Researcher: This site on ribosome maturation factor RimP sets an exposed strand edge beside a helix with both greasy and charged side chains. How does a binder satisfy backbone hydrogen bonds, nonpolar patches and charges at once?

The target: MESQAPGLRAKIEELLQPLLEGDTYFVADLQVSDSRLKTKITVLLDSNTGILIEECARISRQLASRLEELNVIENAYTLEVSSPGVDFPLTLSRQYPRHVGRTLQISLRDGSTLTGRLEAVQDDGLLILEERTKSSGSPGKTTPGKPMPAPKKVLATEPTSVPFEGIAQSRVLVSFH

The starting 71-residue minibinder: SLEDLARAAIEELMRDPNAEAVRVIAHRAPDGSRFPEAVRARRGDERFYALLDRDGEIVRVLDEAEFEALR

Here is the predicted structure of the unmutated complex.
Amino acid sequence: MESQAPGLRAKIEELLQPLLEGDTYFVADLQVSDSRLKTKITVLLDSNTGILIEECARISRQLASRLEELNVIENAYTLEVSSPGVDFPLTLSRQYPRHVGRTLQISLRDGSTLTGRLEAVQDDGLLILEERTKSSGSPGKTTPGKPMPAPKKVLATEPTSVPFEGIAQSRVLVSFH
Amino acid sequence: SLEDLARAAIEELMRDPNAEAVRVIAHRAPDGSRFPEAVRARRGDERFYALLDRDGEIVRVLDEAEFEALR
């Protein structure tokens, strides 16, 4: 009678699996809200090379067709299938490889933030060339009445290993040319 | 026309890996009827909305209010 969201979630995952075309696509997030009056299914899809809107729409049509064929959901429902853009937060390890070479802003679970270029994705974390601000000229002193020099940003010469377990979320910083 | 320009923009965004397709909506109403899929295509501040047919072709361009009414 009332919501069977955990069972429905498992069924949605089962129906999605063949539509992911082996390992071509993957589910970055799946939310199911099921009530007596309305069911809402929200799927976030990605791929190792990024997913196009038309691919997302195709998978959405295929999933909707399977839901109707099998009469999986009795109530009114909404199915929302989304893809991330380049500025969408990354929350799964599989999302990182296509962004090697890009600058990430990484929010750590301890509340701190790290910014740097993604050099590699390892099984347990990321290798980041950290950005840091470098004073030009003499450290620590200012001369009264003179403007302060603008800070410079440089990349570290050695990578920092950032374990996935320490990452709350990350996002790609868009660079302008 | 303005609709033709919007349609062309949506078609371009649908093949852009940097675009964000935040929502592709399919649903069944309480009376059992189904609606065509609706899509929101976004890239930065550009936002476009459309209804799609079964082949993924744009049937009609929507405004934001029409799209949000489907959610």

Modeller: It starts by pairing its first strand with the target's Tyr77, Leu79 and Val81, while its first helix meets target Ile53 and Glu54. All structures and outcomes here are computed, with no experimental confirmation.

Researcher: In the first round, is the binder improved by Pro17Glu/Ile25Leu/Ala41Leu?

Modeller: It appears not; predicted binding worsens greatly. Binder Pro17 lay against target Leu52, Ile25 against target Glu80, and Ala41 grazed target Ile53. The variant cannot be placed reliably, so the cause is unclear.

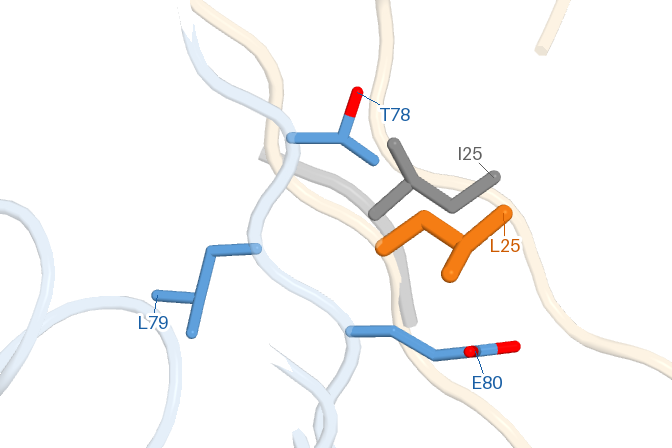
Binder Ile25Leu near target Thr78, Leu79 and Glu80, with the old side chain gray, the new orange and the target blue. The close-ups each come from a single predicted structure, whose polar contacts are dashed; a bond that most other predictions lack is treated as absent in the text.

Researcher: What would you anticipate from Arg28Met/Val39Ala/Arg54Ser?

Modeller: Essentially no predicted change. Binder residue 28 loses its salt bridge to target Glu68 and its hydrogen bonds to the target backbone. Ser54 loses a hydrogen bond to target Arg61, while Ala39 settles against target Ile53. The contacts don't explain why such losses cost so little.

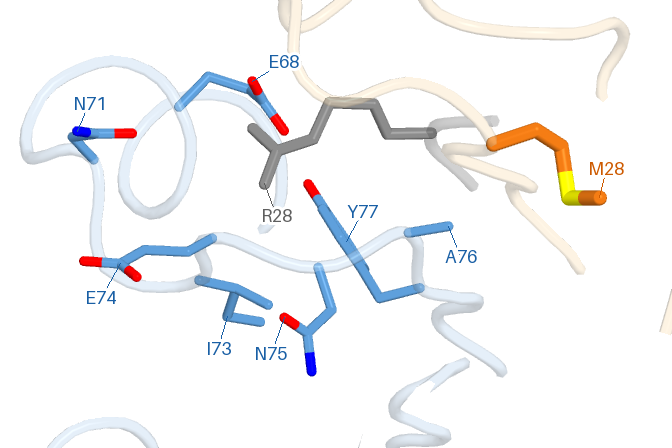
Arg28Met near target Glu68 and Tyr77.

Researcher: With Val22Gln, does the binder hold on any differently?

Modeller: Not really, by prediction. In the binder's loop, valine only brushed target Ser82 and Ser83. Glutamine hydrogen-bonds to target Glu80, perhaps gaining little over the water it displaces.

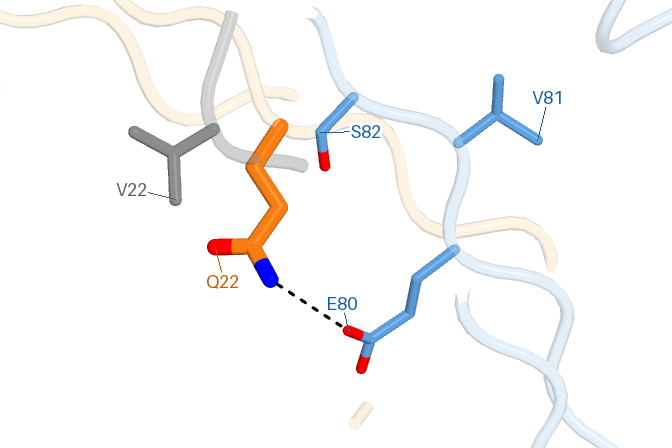
Val22Gln near target Glu80, Val81 and Ser82.

Researcher: Suppose Glu37Gln were introduced. What would happen?

Modeller: Binding would likely improve, and this becomes the baseline. On the binder's second strand, glutamate formed a salt bridge with target Arg61. Glutamine gives that up, keeps hydrogen bonds to target Ser60 and Arg61, and adds packing and a backbone hydrogen bond at target Ala57. Its amide can donate as well as accept, which may suit this helix face.

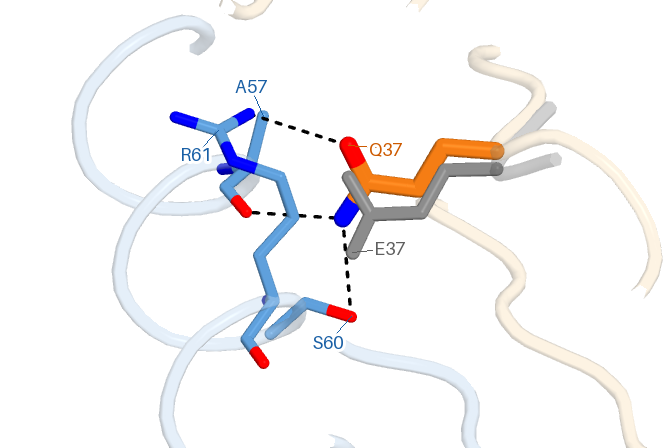
Glu37Gln near target Ala57, Ser60 and Arg61.

Researcher: True or false: Ala21Asn/Gln37Leu/Arg42Thr binds less tightly than the baseline.

Modeller: True, as predicted. Binder Leu37 keeps the packing but none of glutamine's hydrogen bonds. Asn21 trades contacts with target Ile53, Cys56 and Ser83 for a hydrogen bond to Val86, and Thr42 loses a salt bridge to target Asp87. Any of these could contribute.

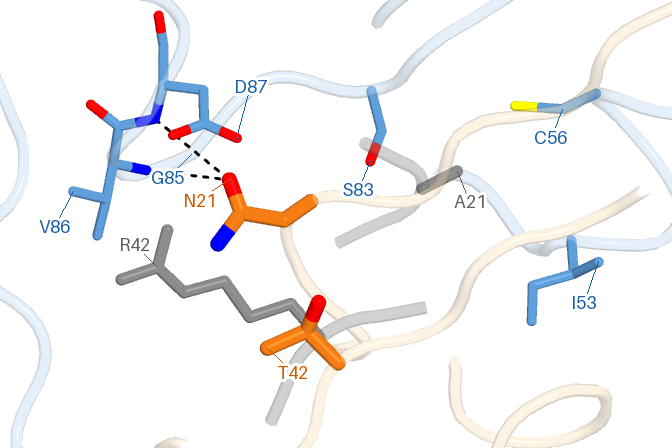
Ala21Asn/Arg42Thr near target Ile53, Ser83, Val86 and Asp87.

Researcher: Does Arg23Trp improve the binder?

Modeller: It appears not; predicted binding holds level. On the binder's first strand, arginine paired with target Glu80. Tryptophan instead lies against target Ile53, Cys56, Ala57 and Val81, and neighboring contacts shift. New burial may offset the lost charge pair.

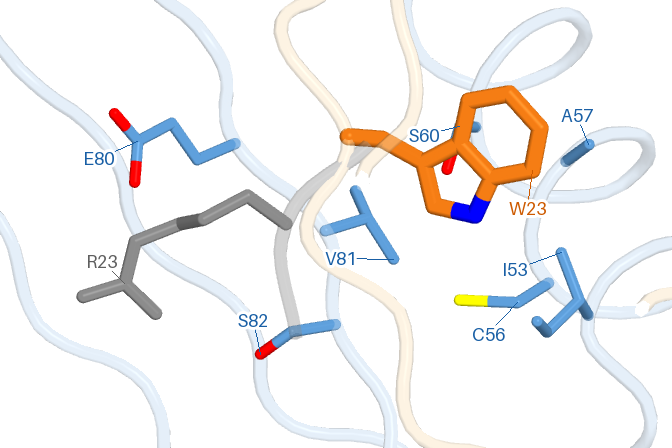
Arg23Trp near target Ile53, Cys56, Glu80 and Val81.

Researcher: What would you expect from Arg23Lys?

Modeller: Essentially the same modelled binding. Lysine keeps the salt bridge to target Glu80 but loses arginine's packing there and on target Phe88. This position seems tolerant.

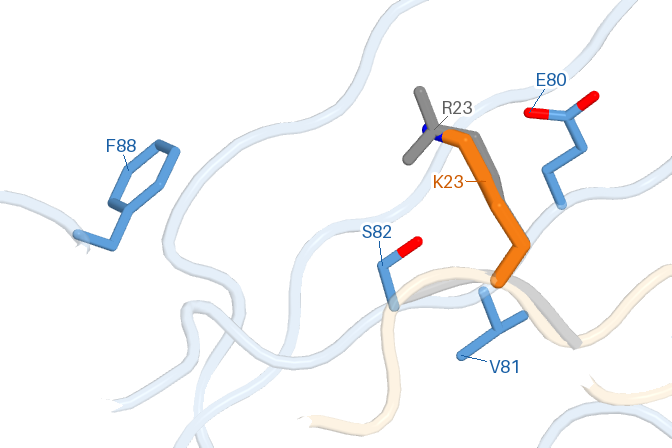
Arg23Lys near target Glu80 and Phe88.

Researcher: Does Arg15Phe/Ile25Ala/Arg28Ala change the hold?

Modeller: Yes, it is predicted to loosen. Binder Phe15 replaces a salt bridge to target Glu54 with packing, and Ala25 hardly reaches target Glu80. Ala28 stays paired with target Tyr77 but cannot reach Glu68 or the loop from Ile73 to Asn75. Arg28 was lost earlier without a net cost, so it cannot simply take the blame.

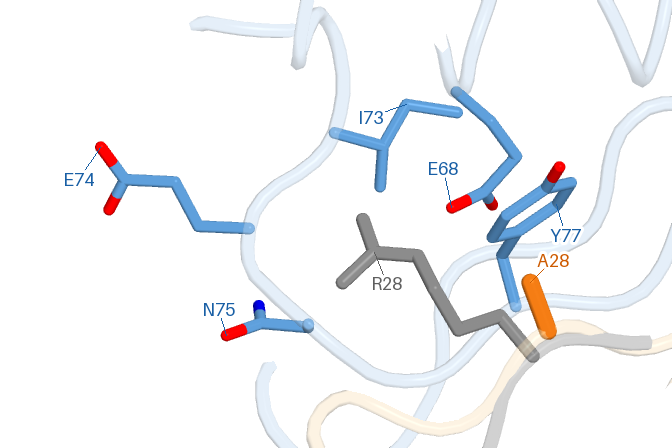
Arg28Ala near target Glu68, Ile73, Asn75 and Tyr77.

Researcher: Suppose we introduce His27Thr?

Modeller: Probably little change at all. Binder His27 hydrogen-bonded to the backbone of target Tyr77. Threonine, which suits strands, rests on target Thr78 instead, apparently an even trade.

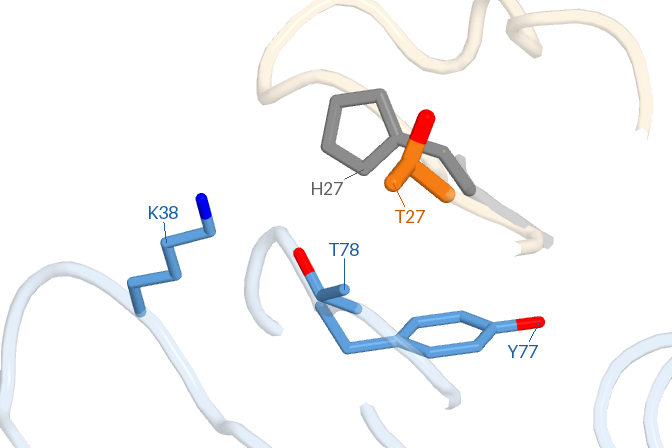
His27Thr near target Tyr77 and Thr78.

Researcher: True or false: Val22Met binds less tightly than the baseline.

Modeller: False; predicted binding is roughly equal. Both residues hydrogen-bond to target Ser82 through their own backbone, which needs no particular side chain.

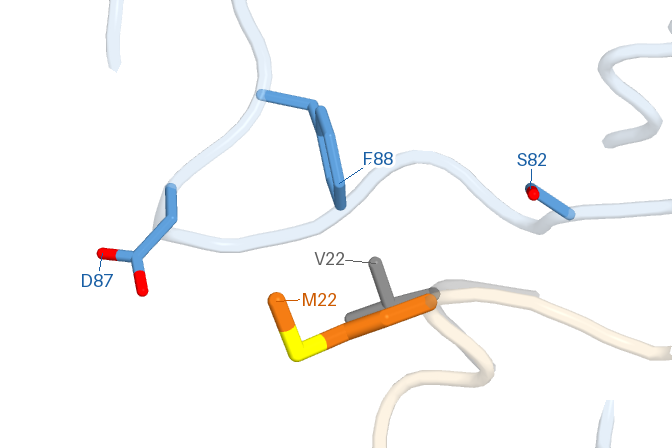
Val22Met near target Ser82, Asp87 and Phe88.

Researcher: Is the binder improved by Leu13Glu/Arg28Tyr/Arg42Asp?

Modeller: It appears not; modelled binding falls sharply. Binder Tyr28 loses arginine's polar network and only skims target Tyr77. Asp42 loses target Val86 and Asp87, possibly through charge repulsion. Glu13, like the leucine, grazes target Ile53 but brings charge near a greasy spot. Their shares cannot be separated.

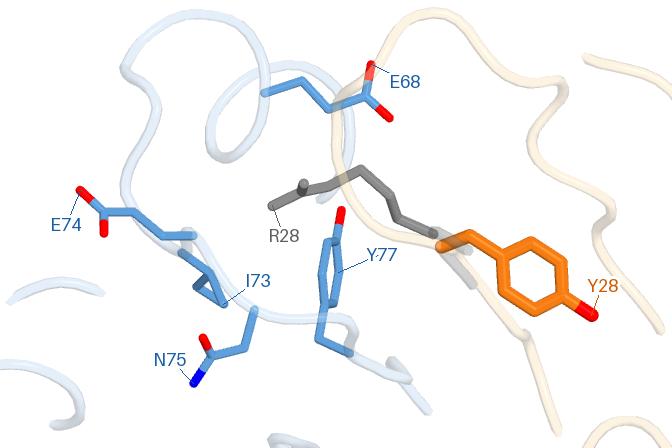
Arg28Tyr near target Glu68, Asn75 and Tyr77.

Researcher: What do you anticipate for Asn18Gln/Gln37Tyr/Asp53Gln?

Modeller: A large predicted decline. Binder Tyr37 lies on target Arg61 and Ala64 without glutamine's hydrogen bonds. Gln18 loses a hydrogen bond to target Arg102, and binder residue 53 remains marginal to target Arg61. As with leucine, the lost bonds at 37 are a plausible but unisolated cause.

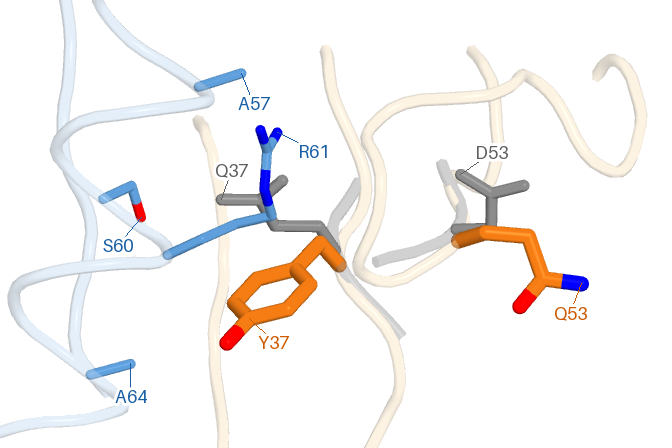
Gln37Tyr/Asp53Gln near target Ala57, Ser60, Arg61 and Ala64.

Researcher: Does Met14Asn/Arg15Lys/Val22Arg hold on differently?

Modeller: Yes, it loses hold in the prediction. In the binder's first helix, Asn14 still hydrogen-bonds to target Ile53 and Glu54 but stops packing on Glu54, and Lys15 drops the salt bridge to it. Arg22 loses the bond to target Ser82. A poorer grip on the target's helix may contribute.

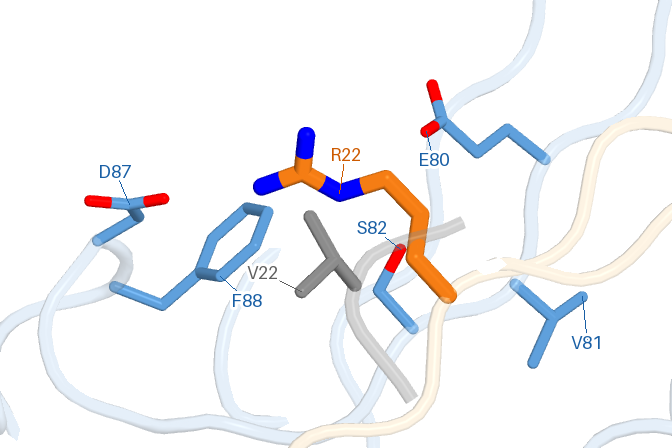
Val22Arg near target Val81 and Ser82.

Researcher: Suppose Asn18Gln were introduced alone?

Modeller: Probably little change in binding. The hydrogen bond from this binder loop to target Arg102 disappears, so it seems dispensable. That points toward the other two edits in the Gln37Tyr round.

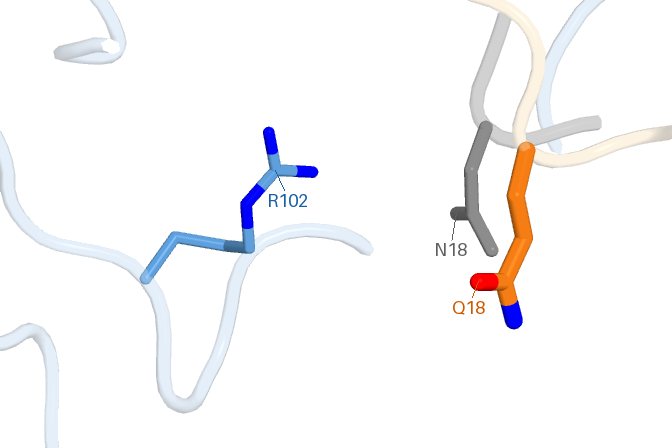
Asn18Gln near target Arg102.

Researcher: True or false: Ala26Leu/His27Thr/Arg34Phe binds less tightly than the baseline.

Modeller: False; it is predicted to bind more tightly and becomes the baseline. Binder Leu26 keeps its backbone pairing with target Leu79 and now reaches Arg61 and Ala64. Phe34 still rests on target Glu68 and adds Tyr77, while Thr27 loses histidine's hydrogen bond. His27Thr alone was neutral, so added nonpolar packing from either or both of the others is the likelier cause.

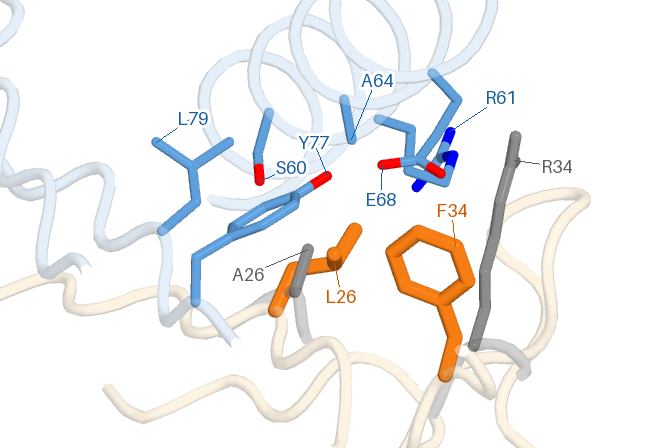
Ala26Leu/Arg34Phe near target Arg61, Ala64, Glu68 and Tyr77.

Researcher: Is the binder improved by Val24Ala?

Modeller: It appears so; predicted binding strengthens, and the edit is kept. Like valine, binder Ala24 touches target Cys56 and Ala57 and pairs with Val81, while binder Leu26 loses target Ala64. The contacts don't explain the gain, though a smaller side chain might ease crowding.

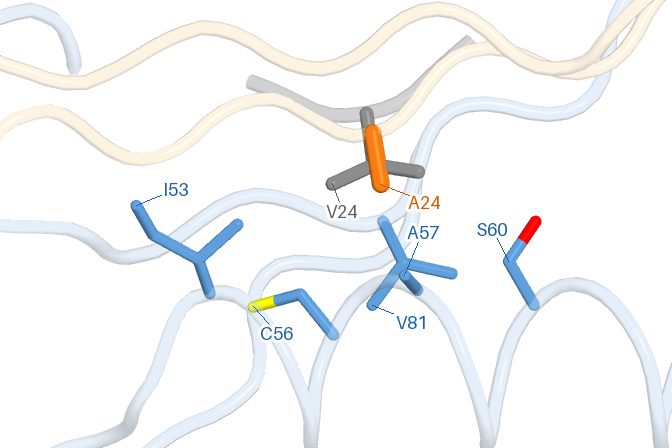
Val24Ala near target Cys56, Ala57 and Val81.

Researcher: Which design is best overall?

Modeller: That one, carrying Val24Ala/Ala26Leu/His27Thr/Arg34Phe/Glu37Gln. Its predicted binding is far better than the start's, with a confidently modelled interface.

Its sequence: SLEDLARAAIEELMRDPNAEAVRAILTRAPDGSFFPQAVRARRGDERFYALLDRDGEIVRVLDEAEFEALR

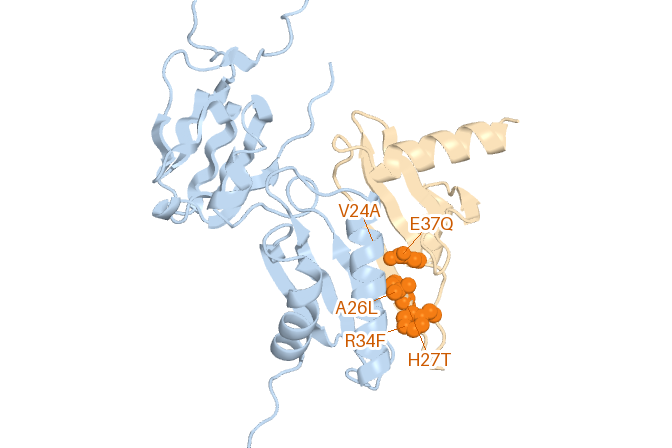
The final complex, target pale blue and binder pale orange, with changed side chains as orange spheres.

Researcher: What does this target want from a binder?

Modeller: The predictions favor a strand whose residues 24, 26 and 28 pair with target Val81, Leu79 and Tyr77. They prefer small alanine at binder 24, facing target Cys56 and Ala57, and glutamine at 37, hydrogen-bonding to the target's helix. Leucine at 26 and phenylalanine at 34 are favored together. Binder Met14 and nearby nonpolar residues cover target Ile53, while Arg28 pairs with target Glu68, though its necessity is unproven.

Binder positions 18, 23 and 27 tolerate the single edits tried, and 22 accepts glutamine or methionine. The predictions suggest avoiding leucine or tyrosine at 37, replacing Arg42, or disturbing binder residues 14, 15 and 25, but each of those warnings rests on combined edits.